Biochemist: The target is the bacterial protein UmuD: MGMARLSSVYAVEPRTAARVPFALTPVPAGFPSPAEEYLDRPLDFNELLILHPAATFAVRVAGDSMIGAGIYPGDIAVVDRALTATDGAIILAIVDGEFTIKRYRIKDGAAWLQPENENYKRIPLTEDCEFQVWGVIKNSIRMFA

The starting design is a 75-residue minibinder: QRRKILNEIEKLKLLGLPEDADPDELKKVAREKLTEEEFEKAVEKAKRLFPEGEKLMYQLIAYMVLDKAVEKAQQ

Folding the sequences together gives this model.
Amino acid sequence: MGMARLSSVYAVEPRTAARVPFALTPVPAGFPSPAEEYLDRPLDFNELLILHPAATFAVRVAGDSMIGAGIYPGDIAVVDRALTATDGAIILAIVDGEFTIKRYRIKDGAAWLQPENENYKRIPLTEDCEFQVWGVIKNSIRMFA
Amino acid sequence: QRRKILNEIEKLKLLGLPEDADPDELKKVAREKLTEEEFEKAVEKAKRLFPEGEKLMYQLIAYMVLDKAVEKAQQ
Repeated sequence: MGMARLSSVYAVEPRTAARVPFALTPVPAGFPSPAEEYLDRPLDFNELLILHPAATFAVRVAGDSMIGAGIYPGDIAVVDRALTATDGAIILAIVDGEFTIKRYRIKDGAAWLQPENENYKRIPLTEDCEFQVWGVIKNSIRMFA
Repeated sequence: QRRKILNEIEKLKLLGLPEDADPDELKKVAREKLTEEEFEKAVEKAKRLFPEGEKLMYQLIAYMVLDKAVEKAQQ
């Protein structure tokens, strides 16, 4: 059973701007891009990742039920509680007393949680099951060894 | 009967809280809306679901009791 558990929780406290150079054109393998008149807009990771600082935290991903969406064990998922959980959103939720990260699906009055791994089955959200959305995940940060 | 899923901004508005309410404000309003038993159960739930010794437990408890108060207000 690949149940996703939370192994770490991180506060998000953007205290200063963290601007880095950001290339607008993908960098080719082995070579920098030729000089073009692209505007290099500074990338501020806090602005990129933290839309609602008072409602945002991060968790470390455990389990592999979302690898088809590019979320792997050991990743840091950024959870935003101020975003709306709509059809297709990836969410952190409590289902029957356990945290899980899944894609939320709504169609024709039915709701379910969709793993993004073919080894797992969808989880129907019936009126009898505990289901509580803790936040929407916009980003997952993979931590290479 | 599935209740409408609210985001944090909508939750805070429902309970009369500002968007920048801190954890103490969240807990205070939740205590006003919940019975003692309901509040303590939400606290114990947060402690069970998050790692032992979690430094952010103070904030995580605030989120959990807020969500319980919202759930009750939607009944």

How does it sit?

Structural biologist: Its opening loop and first helix lie against UmuD's Arg81 to Thr84. Its third and fourth helices, with the loop between them, cover a largely hydrophobic surface including target Val9, Ile94, Phe99 and Trp134. All structures and binding outcomes here are computed predictions, not laboratory measurements.

Biochemist: What about changing the binder's proline 51 to leucine and tyrosine 63 to lysine?

Structural biologist: Pro51 rests on target Ser7, while Tyr63 packs against target Arg81 and Trp134 and hydrogen-bonds to the Ala54 backbone. The pair is predicted to diminish binding sharply. No reliable pose emerges, perhaps because lysine cannot replace the ring's broad packing face, though losing proline's rigidity may also matter.

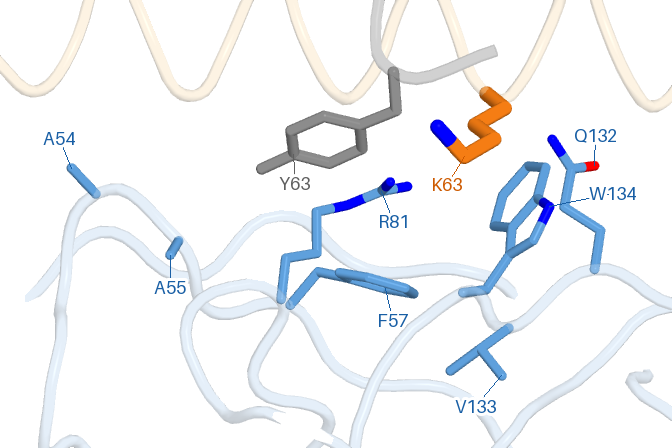
Tyrosine 63 to lysine near Ala54, Arg81 and Trp134, with the old side chain gray, the new one orange and target residues blue. In every panel, a dashed line is a polar contact in that particular model; the text goes by what most predictions agree on, which may be fewer bonds.

Biochemist: And leucine 49 to glutamate with glutamine 59 to asparagine?

Structural biologist: Leu49 sits against UmuD's Ile94 and Phe99; Gln59 only grazes its Ala54. Predicted binding diminishes greatly, and the placement becomes uncertain. A charge on that greasy patch is the likelier culprit.

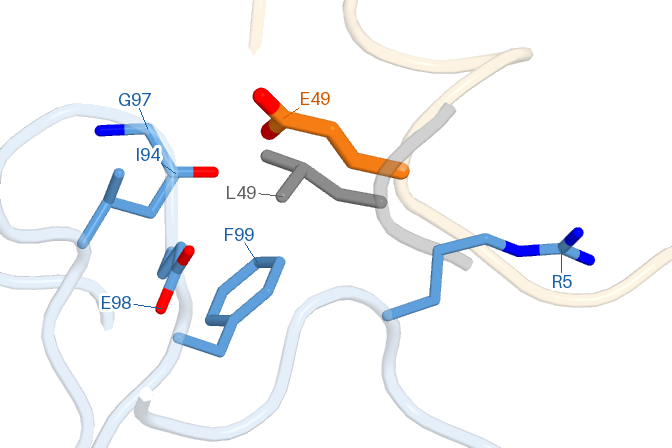
Leucine 49 to glutamate beside target Ile94 and Phe99.

Biochemist: Suppose we change arginine 2 to leucine and asparagine 7 to valine?

Structural biologist: Arg2 brushes target Leu125 and Glu127. Asn7 hydrogen-bonds to target Thr84 and the Ala82 backbone. This candidate is predicted to diminish binding severely, leaving no trustworthy pose. Valine's side chain cannot form those bonds, which may explain it.

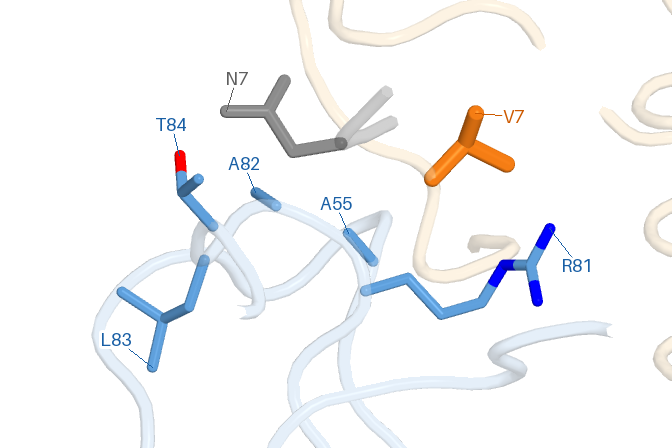
Asparagine 7 to valine, overlaid on the earlier pose near target Ala82 and Thr84.

Biochemist: How about lysine 45 to arginine and aspartate 67 to threonine?

Structural biologist: Lys45 touches target Ile94 and forms a salt bridge with Glu130. Aspartate 67 pairs with target Arg81 and hydrogen-bonds to Gln132. Together the substitutions are predicted to diminish binding greatly. There is no dependable pose, but arginine keeps its position's charge and threonine does not, so I suspect the latter.

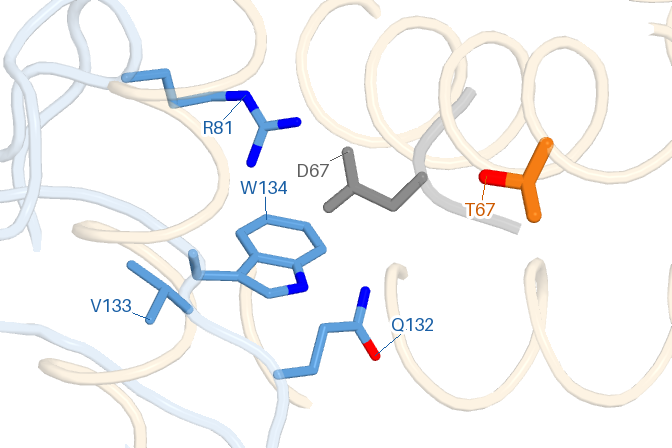
Aspartate 67 to threonine, overlaid on the earlier pose near target Arg81 and Gln132.

Biochemist: What of leucine 49 to phenylalanine with aspartate 67 to glutamate?

Structural biologist: The originals meet UmuD's Ile94–Phe99 patch and its Arg81 and Gln132, respectively. Binding is predicted to diminish. Phe49 reaches additionally to target Ala4 and Gly97, but binder Lys45 leaves Ile94. Glu67 retains the salt bridge without the Gln132 hydrogen bond. Both replacements may be too large.

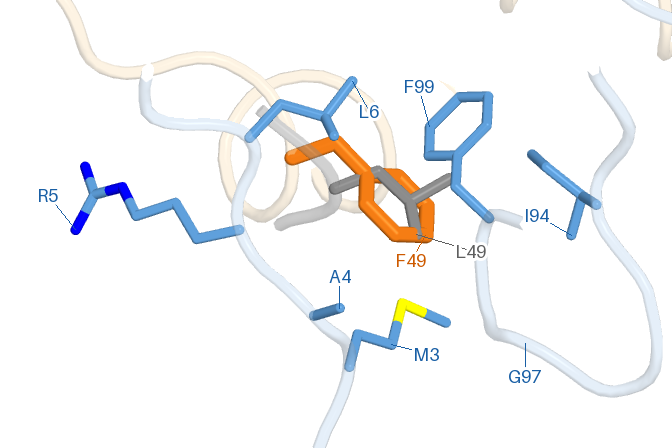
Leucine 49 to phenylalanine among target Ala4, Ile94, Gly97 and Phe99.

Biochemist: And isoleucine 5 to phenylalanine plus glutamate 54 to arginine?

Structural biologist: Ile5 nestles against target Tyr104, Phe131 and Val133, and Glu54 against target Val9. This pair, too, is predicted to diminish binding. Phe5 misses Tyr104, Arg54 finds no lasting partner, and binder Arg48 loses its bond to target Gly97. The flat ring may fit less well than a branched chain.

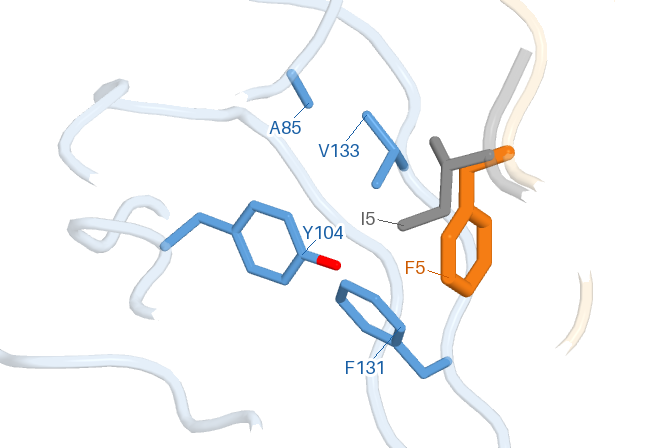
Isoleucine 5 to phenylalanine near target Tyr104, Phe131 and Val133.

Biochemist: What happens with leucine 56 to glutamate and lysine 68 to glutamate?

Structural biologist: Leu56 lies along UmuD's Val9, Tyr10 and Ala11; Lys68 has no stable contact. The substitutions are predicted to boost binding, making this the best design so far. Glu56 keeps the packing and hydrogen-bonds to the Ala11 backbone, while binder Glu54 bonds to Val9's. That may outweigh small losses elsewhere. Glu68 still has no partner, so its role is unclear.

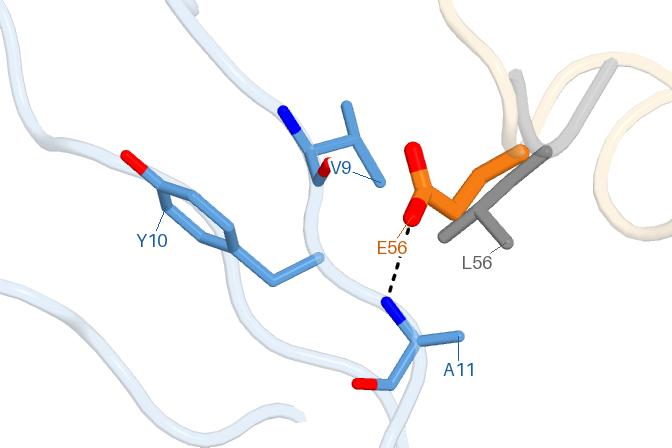
Leucine 56 to glutamate along target Val9, Tyr10 and Ala11.

Biochemist: From there, what about glutamate 56 to leucine with leucine 60 to isoleucine?

Structural biologist: Glu56 has the contacts just described, and Leu60 touches target Val9. Against the best design so far, predicted binding diminishes. Both new backbone bonds disappear, and Ile60 meets target Trp134 instead. Leucine at 56 may hold the loop less favorably against UmuD.

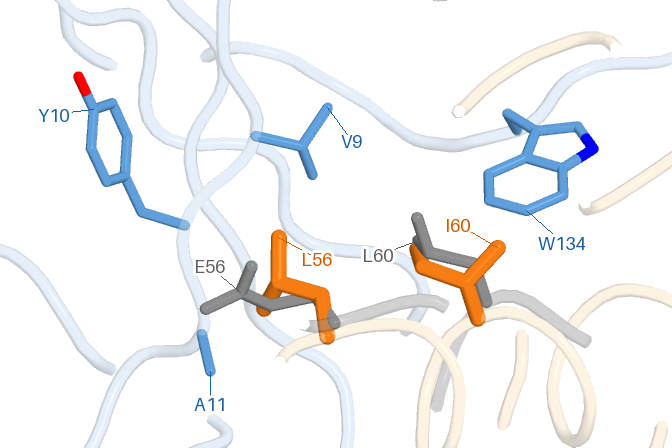
Glutamate 56 to leucine and leucine 60 to isoleucine near target Val9, Ala11 and Trp134.

Biochemist: And glutamate 19 to proline with lysine 45 to histidine?

Structural biologist: Glu19 skims target Ala54. Lys45 now engages target Glu130 and Gln132. The candidate is predicted to diminish binding drastically, with no convincing placement. Histidine, shorter and mostly neutral, would pair poorly with Glu130, though proline could also distort its loop.

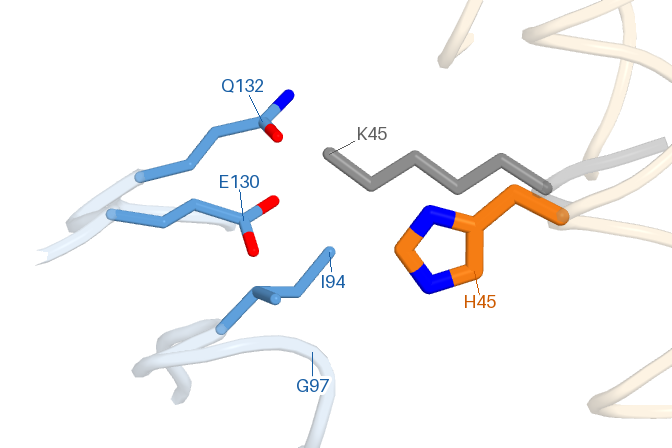
Lysine 45 to histidine, overlaid on the earlier pose near target Glu130 and Gln132.

Biochemist: Consider glutamate 25 to lysine and aspartate 67 to glutamate.

Structural biologist: Glu25 has no steady hold on UmuD, whereas Asp67 links its Arg81 and Gln132. Binding is predicted to diminish steeply, and no credible pose remains. Glutamate's extra length may again be unsuitable, but the charge reversal at 25 could contribute.

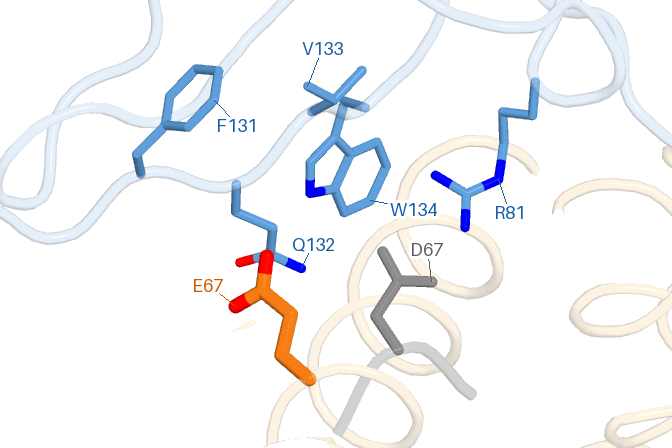
Aspartate 67 to glutamate, overlaid on the earlier pose near target Arg81 and Gln132.

Biochemist: What about isoleucine 5 to tyrosine with methionine 64 to isoleucine?

Structural biologist: Ile5 contacts target Tyr104 and Val133, and Met64 leans on target Trp134. These substitutions are predicted to diminish binding. The pose shifts: Ile64 keeps Trp134, but Tyr5 only brushes Thr84 and Val133. Despite some new contacts from the fourth helix, the binder loses its Glu130 salt bridge and Val9 backbone bond. Again, a ring seems ill suited to position 5.

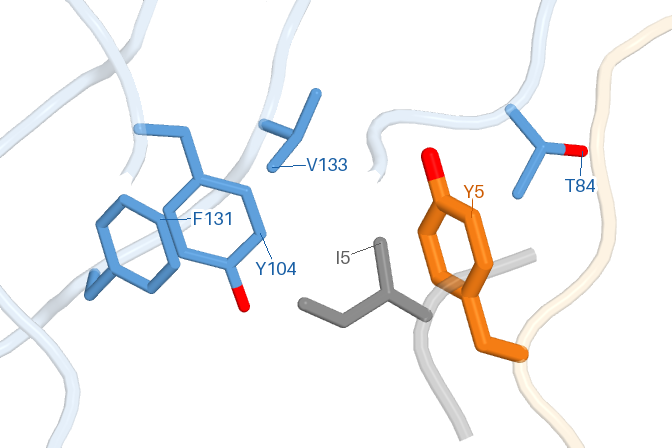
Isoleucine 5 to tyrosine near target Thr84, Tyr104 and Val133.

Biochemist: And glutamate 8 to glutamine with lysine 45 to arginine?

Structural biologist: Glu8 holds UmuD's Arg81 through a salt bridge and a backbone hydrogen bond; Lys45 engages its Glu130 and Gln132. The pair is predicted to boost binding and becomes the best design so far. Gln8 keeps the backbone bond and trades the salt bridge for a hydrogen bond, while Arg45 keeps lysine's partners. Binder Leu60 and Tyr63 gain packing on target Phe57 and Ala55, respectively, which may help, although binder Glu54 releases Val9. Arginine's acceptance here also points toward Thr67 in the earlier pairing.

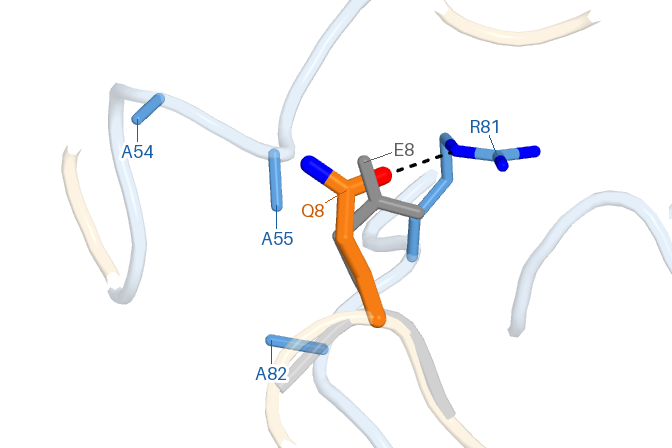
Glutamate 8 to glutamine beside target Ala55, Arg81 and Ala82.

Biochemist: How does that design take asparagine 7 to arginine and methionine 64 to glutamate?

Structural biologist: Asn7 bonds to target Ala82 and Thr84, and Met64 covers target Trp134. Predicted binding diminishes greatly, without a reliable pose. Arginine may be too long for asparagine's niche, and glutamate brings charge to an aromatic surface.

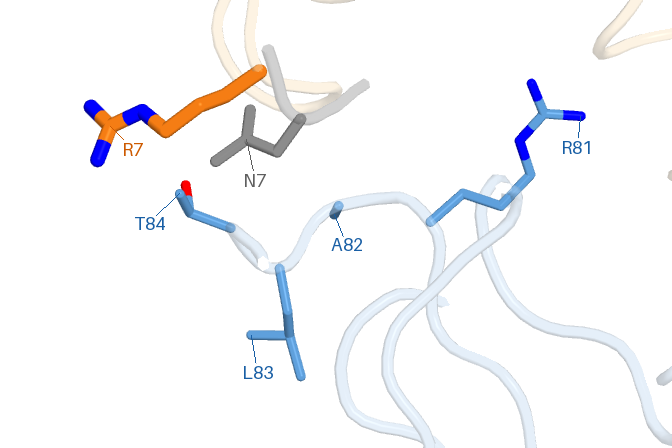
Asparagine 7 to arginine, overlaid on the earlier pose near target Ala82 and Thr84.

Biochemist: And asparagine 7 to serine with glutamine 8 to valine?

Structural biologist: These neighbors hydrogen-bond to UmuD's Arg81, Ala82 and Thr84. Replacing both is predicted to diminish binding sharply, and the placement is again uncertain. Serine may be too short to bridge its partners, and valine has no polar group for Arg81.

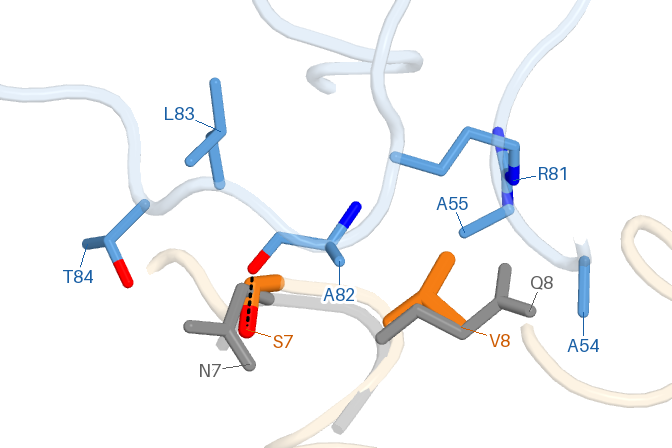
Asparagine 7 to serine and glutamine 8 to valine, overlaid on the earlier pose near target Arg81, Ala82 and Thr84.

Biochemist: What about phenylalanine 50 to leucine and aspartate 67 to serine?

Structural biologist: Phe50 packs among target Leu6, Val9, Phe99 and Trp134; Asp67 still links target Arg81 and Gln132. The candidate is predicted to diminish binding. Leu50 gains a backbone bond to target Arg5 but misses Leu6 and Val9, and Ser67 forfeits the salt bridge. Gains elsewhere apparently cannot compensate.

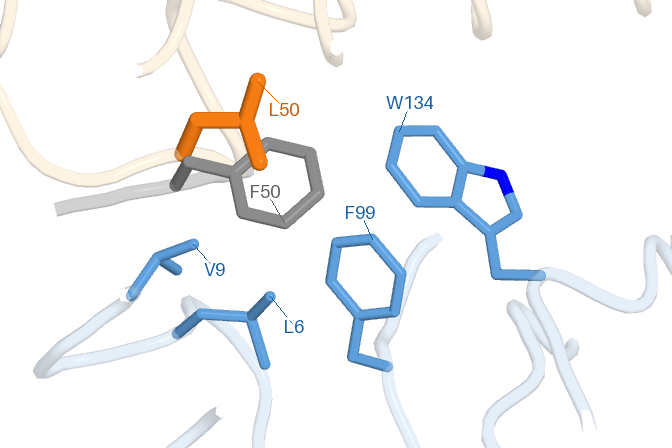
Phenylalanine 50 to leucine among target Leu6, Val9, Phe99 and Trp134.

Biochemist: And lysine 55 to proline with glutamate 56 to glycine?

Structural biologist: Lys55 pairs with target Glu13 but also sits near the positive Arg15. Glu56 lies along target Val9 to Ala11. The substitutions are predicted to boost binding, and both are kept. The new residues hardly touch UmuD, yet binder Glu54 regains its Val9 backbone bond and packs on Ser8. Proline and glycine may reshape the loop favorably, and removing the repulsion from Arg15 could help.

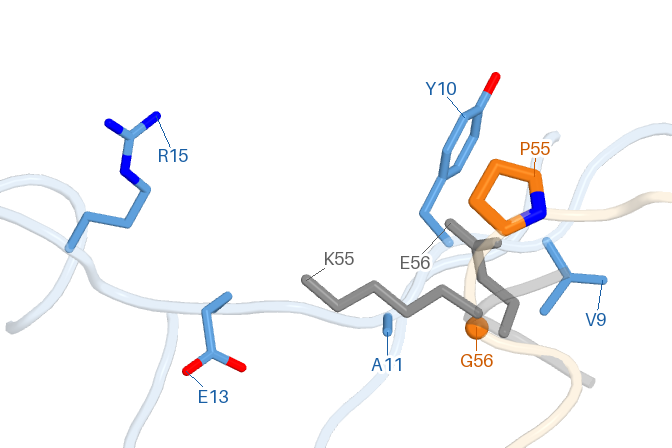
Lysine 55 to proline and glutamate 56 to glycine near target Val9, Ala11, Glu13 and Arg15.

Biochemist: Which design is best overall?

Structural biologist: That last candidate: QRRKILNQIEKLKLLGLPEDADPDELKKVAREKLTEEEFEKAVERAKRLFPEGEPGMYQLIAYMVLDEAVEKAQQ

It carries Gln8, Arg45, Pro55, Gly56 and Glu68. Its interface is confidently modelled, and the changes together are predicted to boost binding greatly over the start.

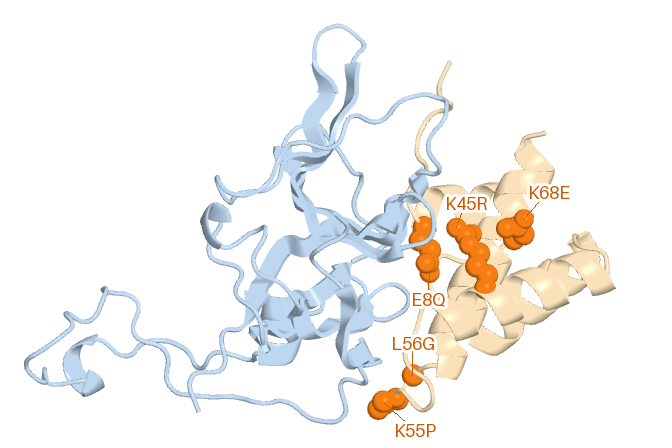
The final complex, with UmuD pale blue, the binder pale orange and side chains differing from the start as orange spheres.

Biochemist: So what does UmuD want from a binder?

Structural biologist: Every substitution came paired, so individual preferences are inferences. The predictions favor hydrophobic coverage: binder Ile5 on target Tyr104 and Val133, Leu49 on Ile94 and Phe99, Leu60 on Val9 and Phe57, and the rings of Phe50 and Tyr63, plus Met64, around Trp134.

They also favor polar groups with the proper reach: binder Asn7 for target Ala82 and Thr84, Gln8 for Arg81, a long positive side chain at 45 for Glu130, and Asp67 for Arg81 and Gln132. At binder positions 54 to 56, loop shape appears to matter more than hydrophobic bulk. The predictions argue against rings at 5 or 49, charges at 49, 63 or 64, and replacing Asn7 or Asp67, even with something similar.